Interviewer: Which surface of Shigella flexneri DsbA, the thiol:disulfide interchange protein, does this minibinder cover?

Target: AQYEDGKQYTTLEKPVAGAPQVLEFFSFFCPHCYQFEEVLHISDNVKKKLPEGVKMTKYHVNFMGGDLGKDLTQAWAVAMALGVEDKVTVPLFEGVQKTQTIRSASDIRDVFINAGIKGEEYDAAWNSFVVKSLVAQQEKAAADVQLRGVPAMFVNGKYQLNPQGMDTSNMDVFVQQYADTVKYLSEEK

Starting binder: RVLEEVEGTISVSRRGRENIFYAYRDFIEEFLHLIGDDYILGPIEYDEDTNSVTSLITNGEYSYEVRLRIDDDGRLHYRVRKTRRN

Folding the sequences together gives this model.
């Protein structure tokens, strides 16, 4: 068969009921997530192949970068709550990995300010119950799938993408196969 | 089916000793410079108990399994295992 369990994807031993349709995990500390976002544009290419009604969810993980990693999970919750993911993703990746100028929660806040978010609005969101809830949702989602590494993508709480089983001979081929696999899995029940 | 296995120990920067992911980023940047930049960077797994990072780096021909750990003295222990993908 063109798509096989154990090749382009694996099947979770314990499916997660009520999981988001397409769920991606990443960390701003992860250089491989940087490649997925800024070189391969995996999220965008997957989105292009999915029907418009299929929701993509992207969550940050705590386990990379110690306390700053947890601060980044909360900052990502702020980005989600304010709808500004597109404004802060690149400068957060670059500030953590390239320039290494992000060393504290205050440095993270400065990225949002420089992206045009008012400090008062950021601080209110940072301290809000909505953001606390979004942090808990990110943590629970990772725990539910017993997440071991990033980047990772899951479909319908049942399937995990397996990039090692894909054609990695060419980046464009890989990206298209990855996106095609997500589309295929989104149509499985 | 292992074609080559290399291990060693190197010193890491103060920042890398404080956070293994900075050490990993420095290591992988140099590693990709040596083997080429057309590899797909697979998932990174982290084990908090051993403070170690494991990842898989692949192209159409080869896979490299990379494992890094920083010991209590601040030295980076690495292992790179090269296998053929078919």
């Amino acid at each position: 068969a063109q798509y096989e369990d154990g090749k382009q994807y694996t099947t979770l031993e314990k499916p997660v009921a009520g999981a988001p349709q397409v769920l991606e995990f990443f960390s701003f500390f992860c250089p491989h997530c940087y490649q997925f976002e800024e070189v391969l544009h995996i999220s965008d290419n997957v989105k292009k192949k999915l029907p418009e009604g299929v929701k993509m969810t992207k969550y940050h993980v705590n386990f990379m970068g110690g306390d700053l990693g947890k601060d980044l999970t909360q900052a990502w919750a702020v980005a989600m709550a304010l709808g500004v993911e597109d404004k802060v993703t690149v400068p957060l990746f670059e500030g953590v990995q390239k320039t290494q100028t992000i060393r504290s929660a205050s440095d993270i806040r400065d990225v949002f300010i420089n992206a045009g978010i008012k400090g008062e609005e950021y601080d209110a969101a940072w301290n809000s119950f909505v953001v606390k809830s979004l942090v808990a949702q990110q943590e629970k989602a990772a725990a539910d799938v017993q997440l071991r590494g990033v980047p990772a993508m899951f479909v319908n709480g049942k399937y995990q993408l397996n990039p090692q089983g894909m054609d990695t001979s060419n980046m464009d081929v890989f990206v298209q196969q990855y996106a095609d696999t997500v589309k295929y899995l989104s149509e499985e029940k | 089916r292992v074609l080559e296995e290399v291990e060693g120990t190197i010193s890491v920067s103060r920042r890398g000793r404080e956070n293994i992911f900075y050490a990993y980023r420095d290591f992988i940047e140099e590693f990709l410079h040596l083997i080429g930049d057309d590899y797909i960077l697979g998932p990174i797994e982290y084990d908090e108990d051993t403070n170690s990072v494991t990842s898989l780096i692949t192209n159409g021909e080869y896979s490299y399994e990379v494992r890094l750990r920083i010991d209590d003295d601040g030295r980076l222990h690495y292992r790179v295992r090269k296998t053929r993908r078919n």

Designer: It covers the groove beside the target's Cys30, Pro31 and His32. The binder's second strand lies along it, making a backbone hydrogen bond to target Val150, while its second helix covers neighbouring loops. Every structure and outcome here is a computed prediction, with no laboratory measurement behind it.

Interviewer: Replacements are in the binder, and their contact partners in the target. What about Pro43→Trp, where the second strand meets Pro163?

Designer: Predicted affinity is about the same. Tryptophan hydrogen-bonds to Gln164 and, through its backbone, His32, perhaps only offsetting the lost Pro163 contact.

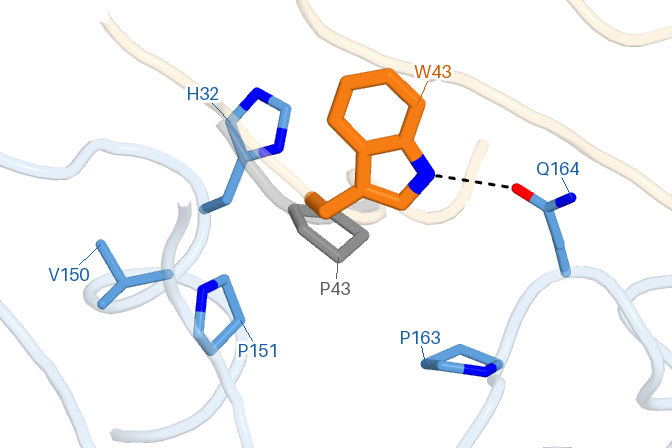
Pro43→Trp near target His32 and Gln164, with the old side chain gray, the new orange and target residues blue. Here and below, any dashes link polar atoms that lie close in one sampled model; the text follows the consensus of the predictions, so the two can differ.

Interviewer: And Ile57→Thr, on the third strand, grazing His32?

Designer: The calculation disfavors it. Threonine grazes His32 too, so its own contacts don't explain the result.

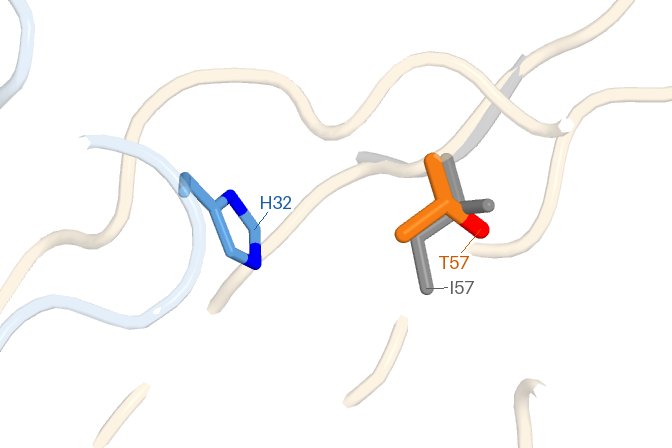
Ile57→Thr beside target His32.

Interviewer: Take Phe21→Val + Ile40→Thr + Leu41→His + Leu56→Thr. The originals touch, respectively, Met64; Thr168, Met171 and Phe174; His32 and Gln35; and Gln164.

Designer: Predicted affinity decreases sharply, and the binder cannot be placed reliably. Changing four hydrophobic side chains together probably removes too much packing.

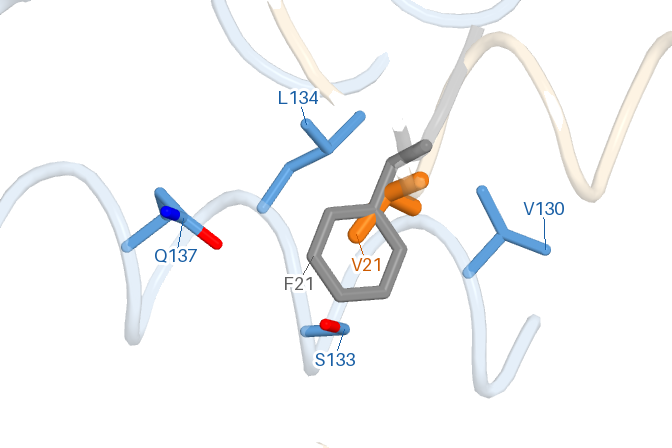
Phe21→Val near target Val130 and Leu134, with the old binder overlaid on the new pose.

Interviewer: What about Asp38→Leu, in a loop just reaching Met171?

Designer: The predicted effect is negative. Leucine settles against Asn170 and Met171, but binder Ile40 loses Met171, suggesting the new contact displaces an existing one.

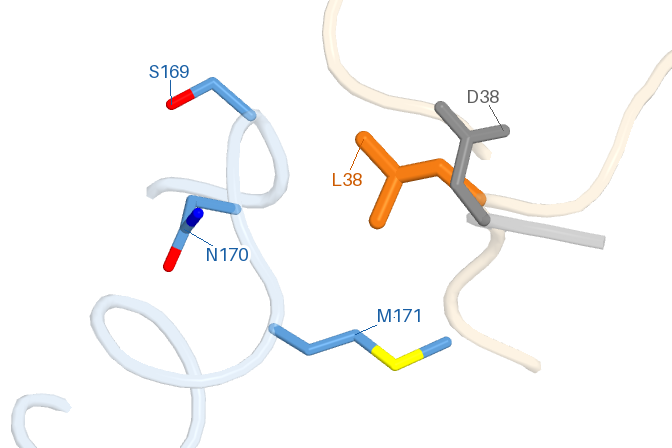
Asp38→Leu near target Asn170 and Met171.

Interviewer: Leu41 rests on His32 and Gln35. What does Leu41→Ala do?

Designer: Predicted binding hardly changes. Alanine keeps the His32 contact and the backbone hydrogen bond to Gln35, so bulk seems dispensable here.

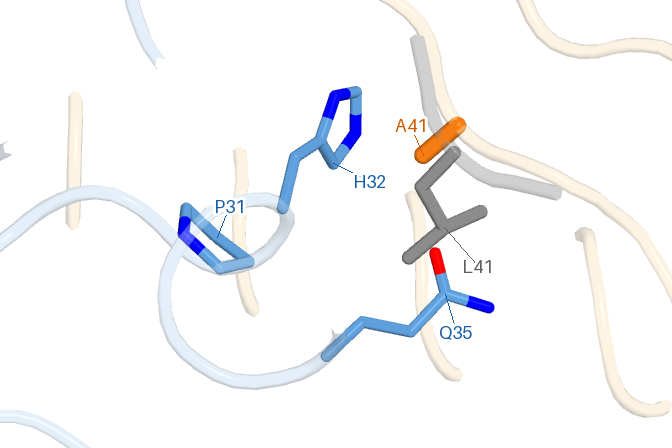
Leu41→Ala beside target His32 and Gln35.

Interviewer: Consider Tyr39→Arg + Leu41→Ser + Glu45→Asp + Asn59→Thr. The first two backbones bond to Gln35, Glu45 pairs with Arg148, and Asn59's backbone bonds to Thr168.

Designer: This variant is strongly disfavored by the calculation. No dependable pose emerges, so contacts cannot identify the cause.

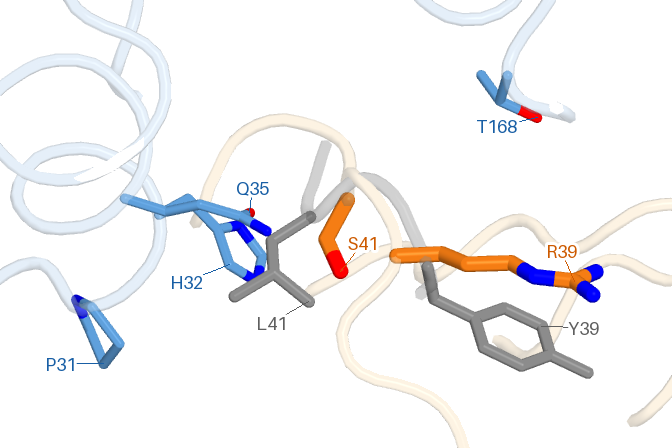
Leu41→Ser + Tyr39→Arg near target His32 and Gln35.

Interviewer: And Arg15→Glu + Tyr39→Pro? First-helix Arg15 bonds to Gln100 near positively charged Arg103, and Tyr39's backbone to Gln35.

Designer: The predicted effect is neutral. Proline keeps the backbone bond, while glutamate swaps Gln100 for a salt bridge with Arg103, apparently an even trade.

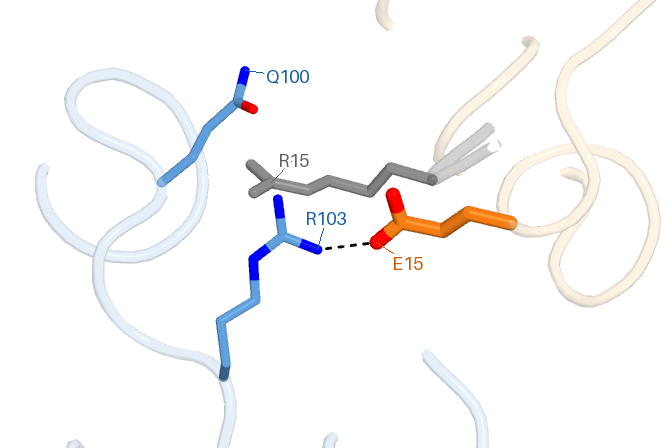
Arg15→Glu near target Gln100 and Arg103.

Interviewer: Back at the proline touching Pro163, what about Pro43→Met?

Designer: It is predicted to strengthen binding, and succeeds the starting design as the running best. Methionine lies against Gly149 and Val150; its flexible nonpolar chain may fit this loop better than proline or bulky tryptophan.

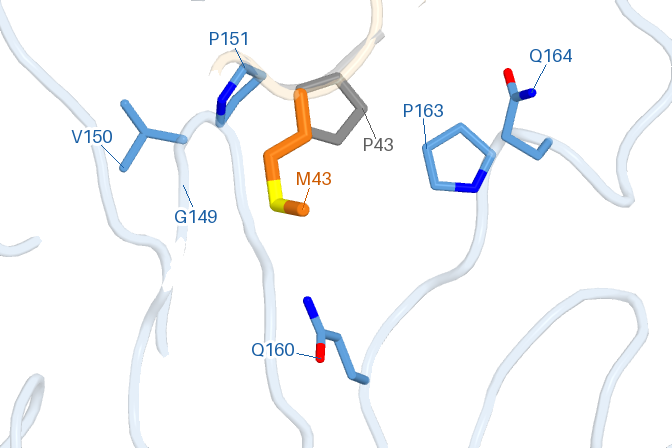
Pro43→Met near target Gly149, Val150 and Pro163.

Interviewer: How does Asn59→Gln fare, where the third strand's backbone bonds to Thr168?

Designer: Predicted affinity decreases. Glutamine makes no lasting target contact. The lost bond may contribute, though why a longer side chain disturbs it is unclear.

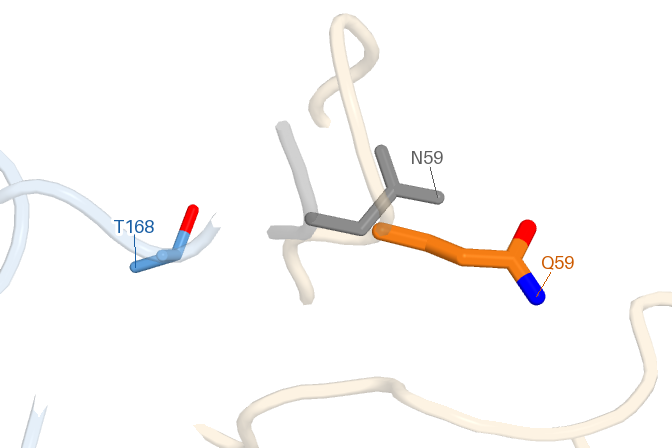
Asn59→Gln beside target Thr168.

Interviewer: Take Tyr22→Thr + Ile40→Tyr + Gly42→Asn + Ile44→Tyr. Tyr22 touches Phe29 and Gln100, Ile40 the Phe174 patch, Gly42 His32, and Ile44 Cys30, His32 and Met64.

Designer: The predicted effect is strongly negative, leaving no trustworthy pose. Three larger side chains may crowd the strand out of the groove, but none is tested alone.

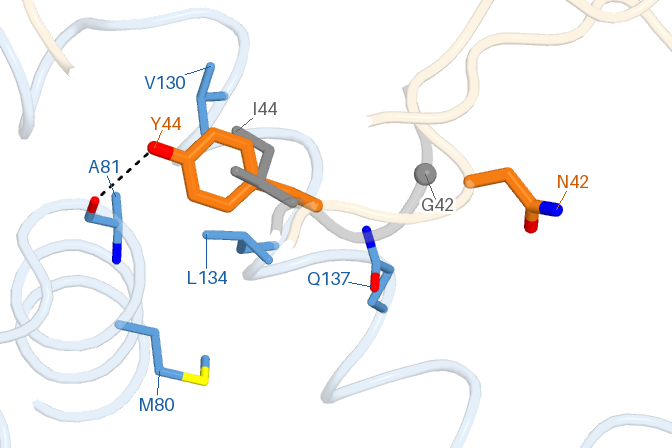
Ile44→Tyr + Gly42→Asn near target Met80 and Leu134, with the old binder overlaid on the new pose.

Interviewer: And Asn19→Ser + Tyr24→Asn + Glu45→Tyr + Ser55→Thr? Tyr24 covers Pro31 and bonds to His32, Glu45 pairs with Arg148, and the others only skim the target.

Designer: It is predicted to weaken binding greatly. Tyr45 meets Arg148 and Gly149 without a salt bridge, Thr55 meets His32, Ser19 holds no contact, and Asn24 scarcely reaches Pro31. Losing Tyr24's ring is one plausible cause.

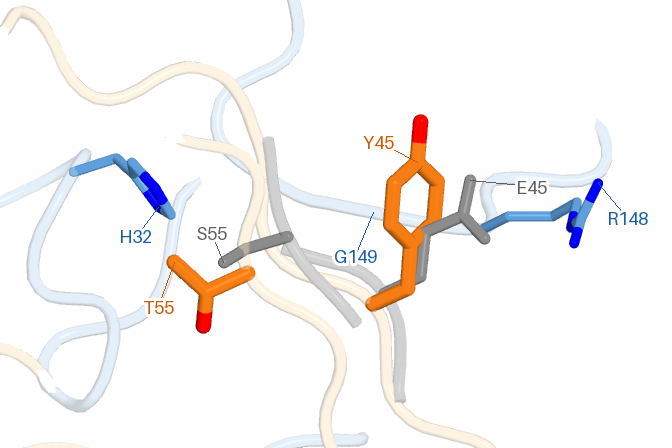
Glu45→Tyr + Ser55→Thr near target His32 and Arg148.

Interviewer: What about Ile44→Leu + Thr58→Leu? Ile44 sits against Cys30, His32 and Met64; third-strand Thr58 bonds to Gln164 and touches Thr168.

Designer: Predicted affinity increases, making this the running best. Leu44 keeps the same partners, while Leu58 spreads across Pro163, Gln164 and Thr168. Broader nonpolar coverage, a better-shaped fit beside Cys30, or both could be responsible.

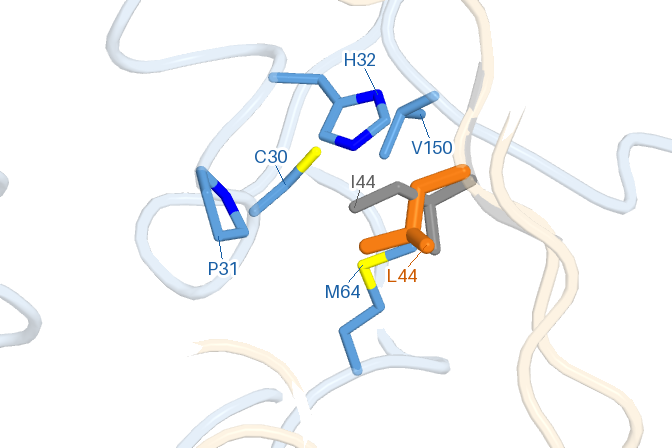
Ile44→Leu near target Cys30, His32 and Met64.

Interviewer: Asp38 now brushes Ser169. What does Asp38→Asn do?

Designer: The calculation shows no real preference. Asparagine only skims Ser169, Asn170 and Met171, so the charge seems unimportant.

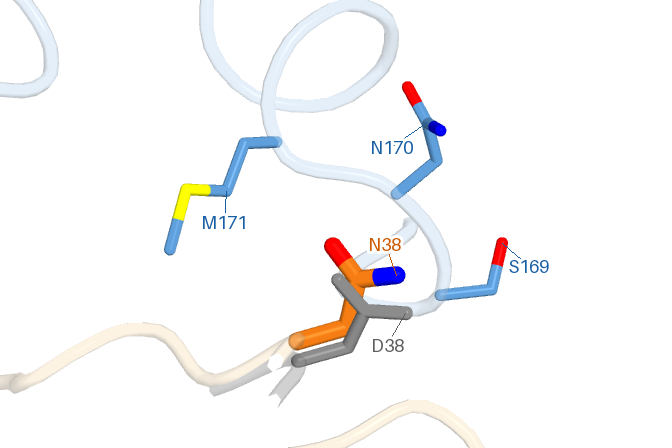
Asp38→Asn near target Ser169, Asn170 and Met171.

Interviewer: And Ile40→Val + Leu44→Ile? Binder Ile40 touches target Leu40, Thr168, Met171 and Phe174, while Leu44 touches Cys30, His32 and Met64.

Designer: The pair is predicted to weaken binding. The shorter valine loses target Leu40 and Met171, and Ile44 loses Cys30, suggesting looser packing at both sites.

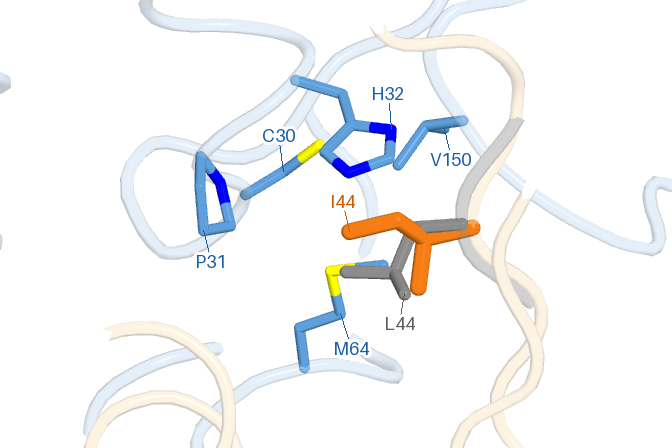
Leu44→Ile near target Cys30, His32 and Met64.

Interviewer: Consider Ile28→Leu + Asp38→Asn + Asn59→Arg + Leu68→Val. Asp38 brushes Ser169 and Asn59 bonds to Thr168; second-helix Ile28 and fourth-strand Leu68 lack stable target contacts.

Designer: It is slightly favored by the calculation and becomes the running best. Leu28 reaches Pro31, Asn38 meets Asn170, and Val68 stays uninvolved. Arg59 only grazes Thr168, but binder Gly60 gains a backbone bond there, possibly compensating. No single replacement can take the credit.

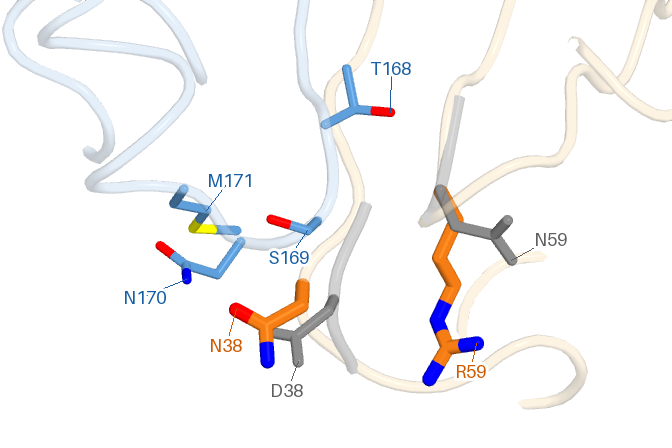
Asp38→Asn + Asn59→Arg near target Thr168 and Asn170.

Interviewer: What about Leu41→Gly + Leu56→Arg, where Leu41 touches His32 and Gln35, and Leu56 touches Gln164?

Designer: Predicted affinity holds roughly level. Glycine retains the backbone bond to Gln35, and arginine lightly brushes His32 and Gln164. Neither leucine appears essential.

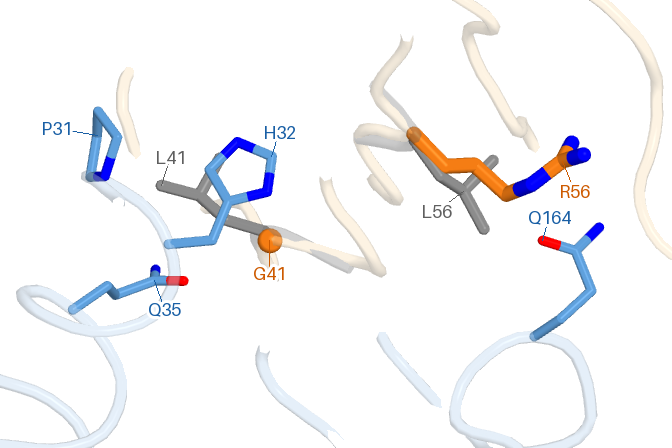
Leu41→Gly + Leu56→Arg near target Gln35 and Gln164.

Interviewer: Tyr39 now leans on Gln35 as well as bonding to it. How does Tyr39→Pro fare alone?

Designer: There is little predicted change. Proline loses the packing but preserves the backbone bond, which probably matters more.

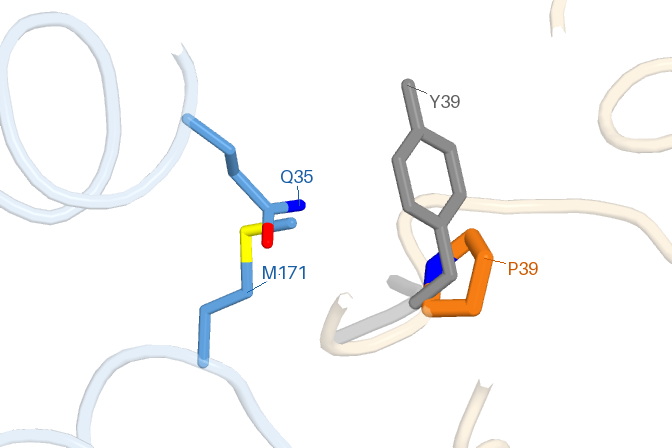
Tyr39→Pro near target Gln35 and Met171.

Interviewer: And Glu45→Trp, where glutamate rests against Arg148?

Designer: Computed affinity is essentially unchanged. Tryptophan hardly reaches Arg148 and Gly149, suggesting this position contributes little in the running best.

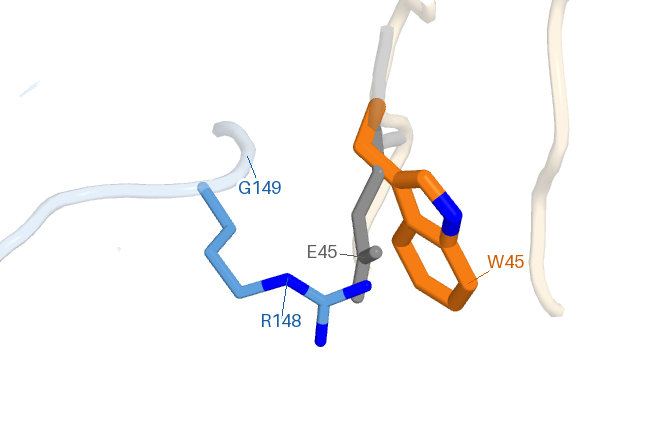
Glu45→Trp near target Arg148 and Gly149.

Interviewer: Take Arg15→Asp + Arg25→Asn + Leu41→His + Glu45→Asp. Arg15 and Arg25 bond to the backbones of Gln100 and Gln97, Leu41 touches His32 and Gln35, and Glu45 touches Arg148.

Designer: The predicted effect is negative. The aspartates form salt bridges with Arg103 and Arg148, and His41 keeps leucine's partners, but Asn25 leaves Gln97 for Pro31. Losing the arginines' hydrogen bonds may outweigh the new charge pairs.

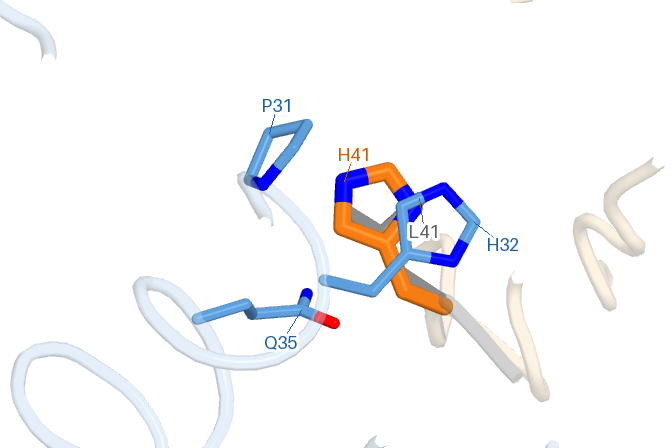
Leu41→His near target His32 and Gln35.

Interviewer: Which design is best overall?

Designer: The one carrying Ile28→Leu + Asp38→Asn + Pro43→Met + Ile44→Leu + Thr58→Leu + Asn59→Arg + Leu68→Val. The calculation strongly favors it over the start and models its interface confidently.

Final binder: RVLEEVEGTISVSRRGRENIFYAYRDFLEEFLHLIGDNYILGMLEYDEDTNSVTSLILRGEYSYEVRVRIDDDGRLHYRVRKTRRN

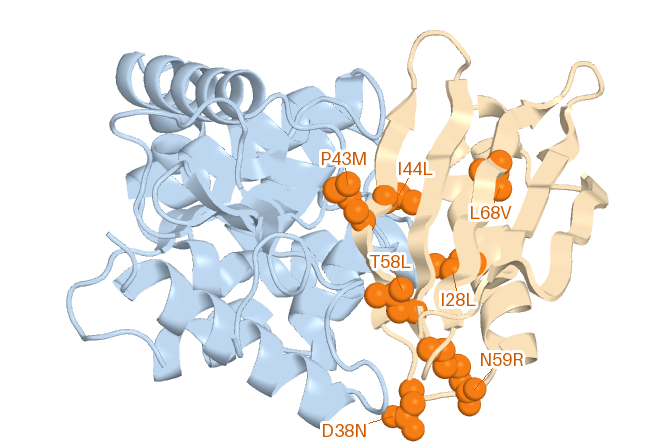
The final complex, with the target pale blue, the binder pale orange and side chains differing from the start as orange spheres.

Interviewer: What does this target want from a binder?

Designer: The predictions favor a strand whose backbone bonds to target His32, Gln35 and Val150, supported by medium-sized nonpolar side chains: binder Ile40 against Met171 and Phe174, Met43 against Gly149 and Val150, Leu44 beside Cys30, and Leu58 over Pro163. Of these, only Met43's benefit is isolated. The favored designs also keep binder Gly42, aromatic rings at 21, 22 and 24, and Arg25 reaching target Gln97.

Binder positions 39, 41 and 45 tolerate quite different side chains, and variants with added salt bridges show no predicted gain. The predictions argue against leucine at 38, threonine at 57 and glutamine at 59, and most strongly against combinations that strip several packing side chains or crowd the strand with larger ones.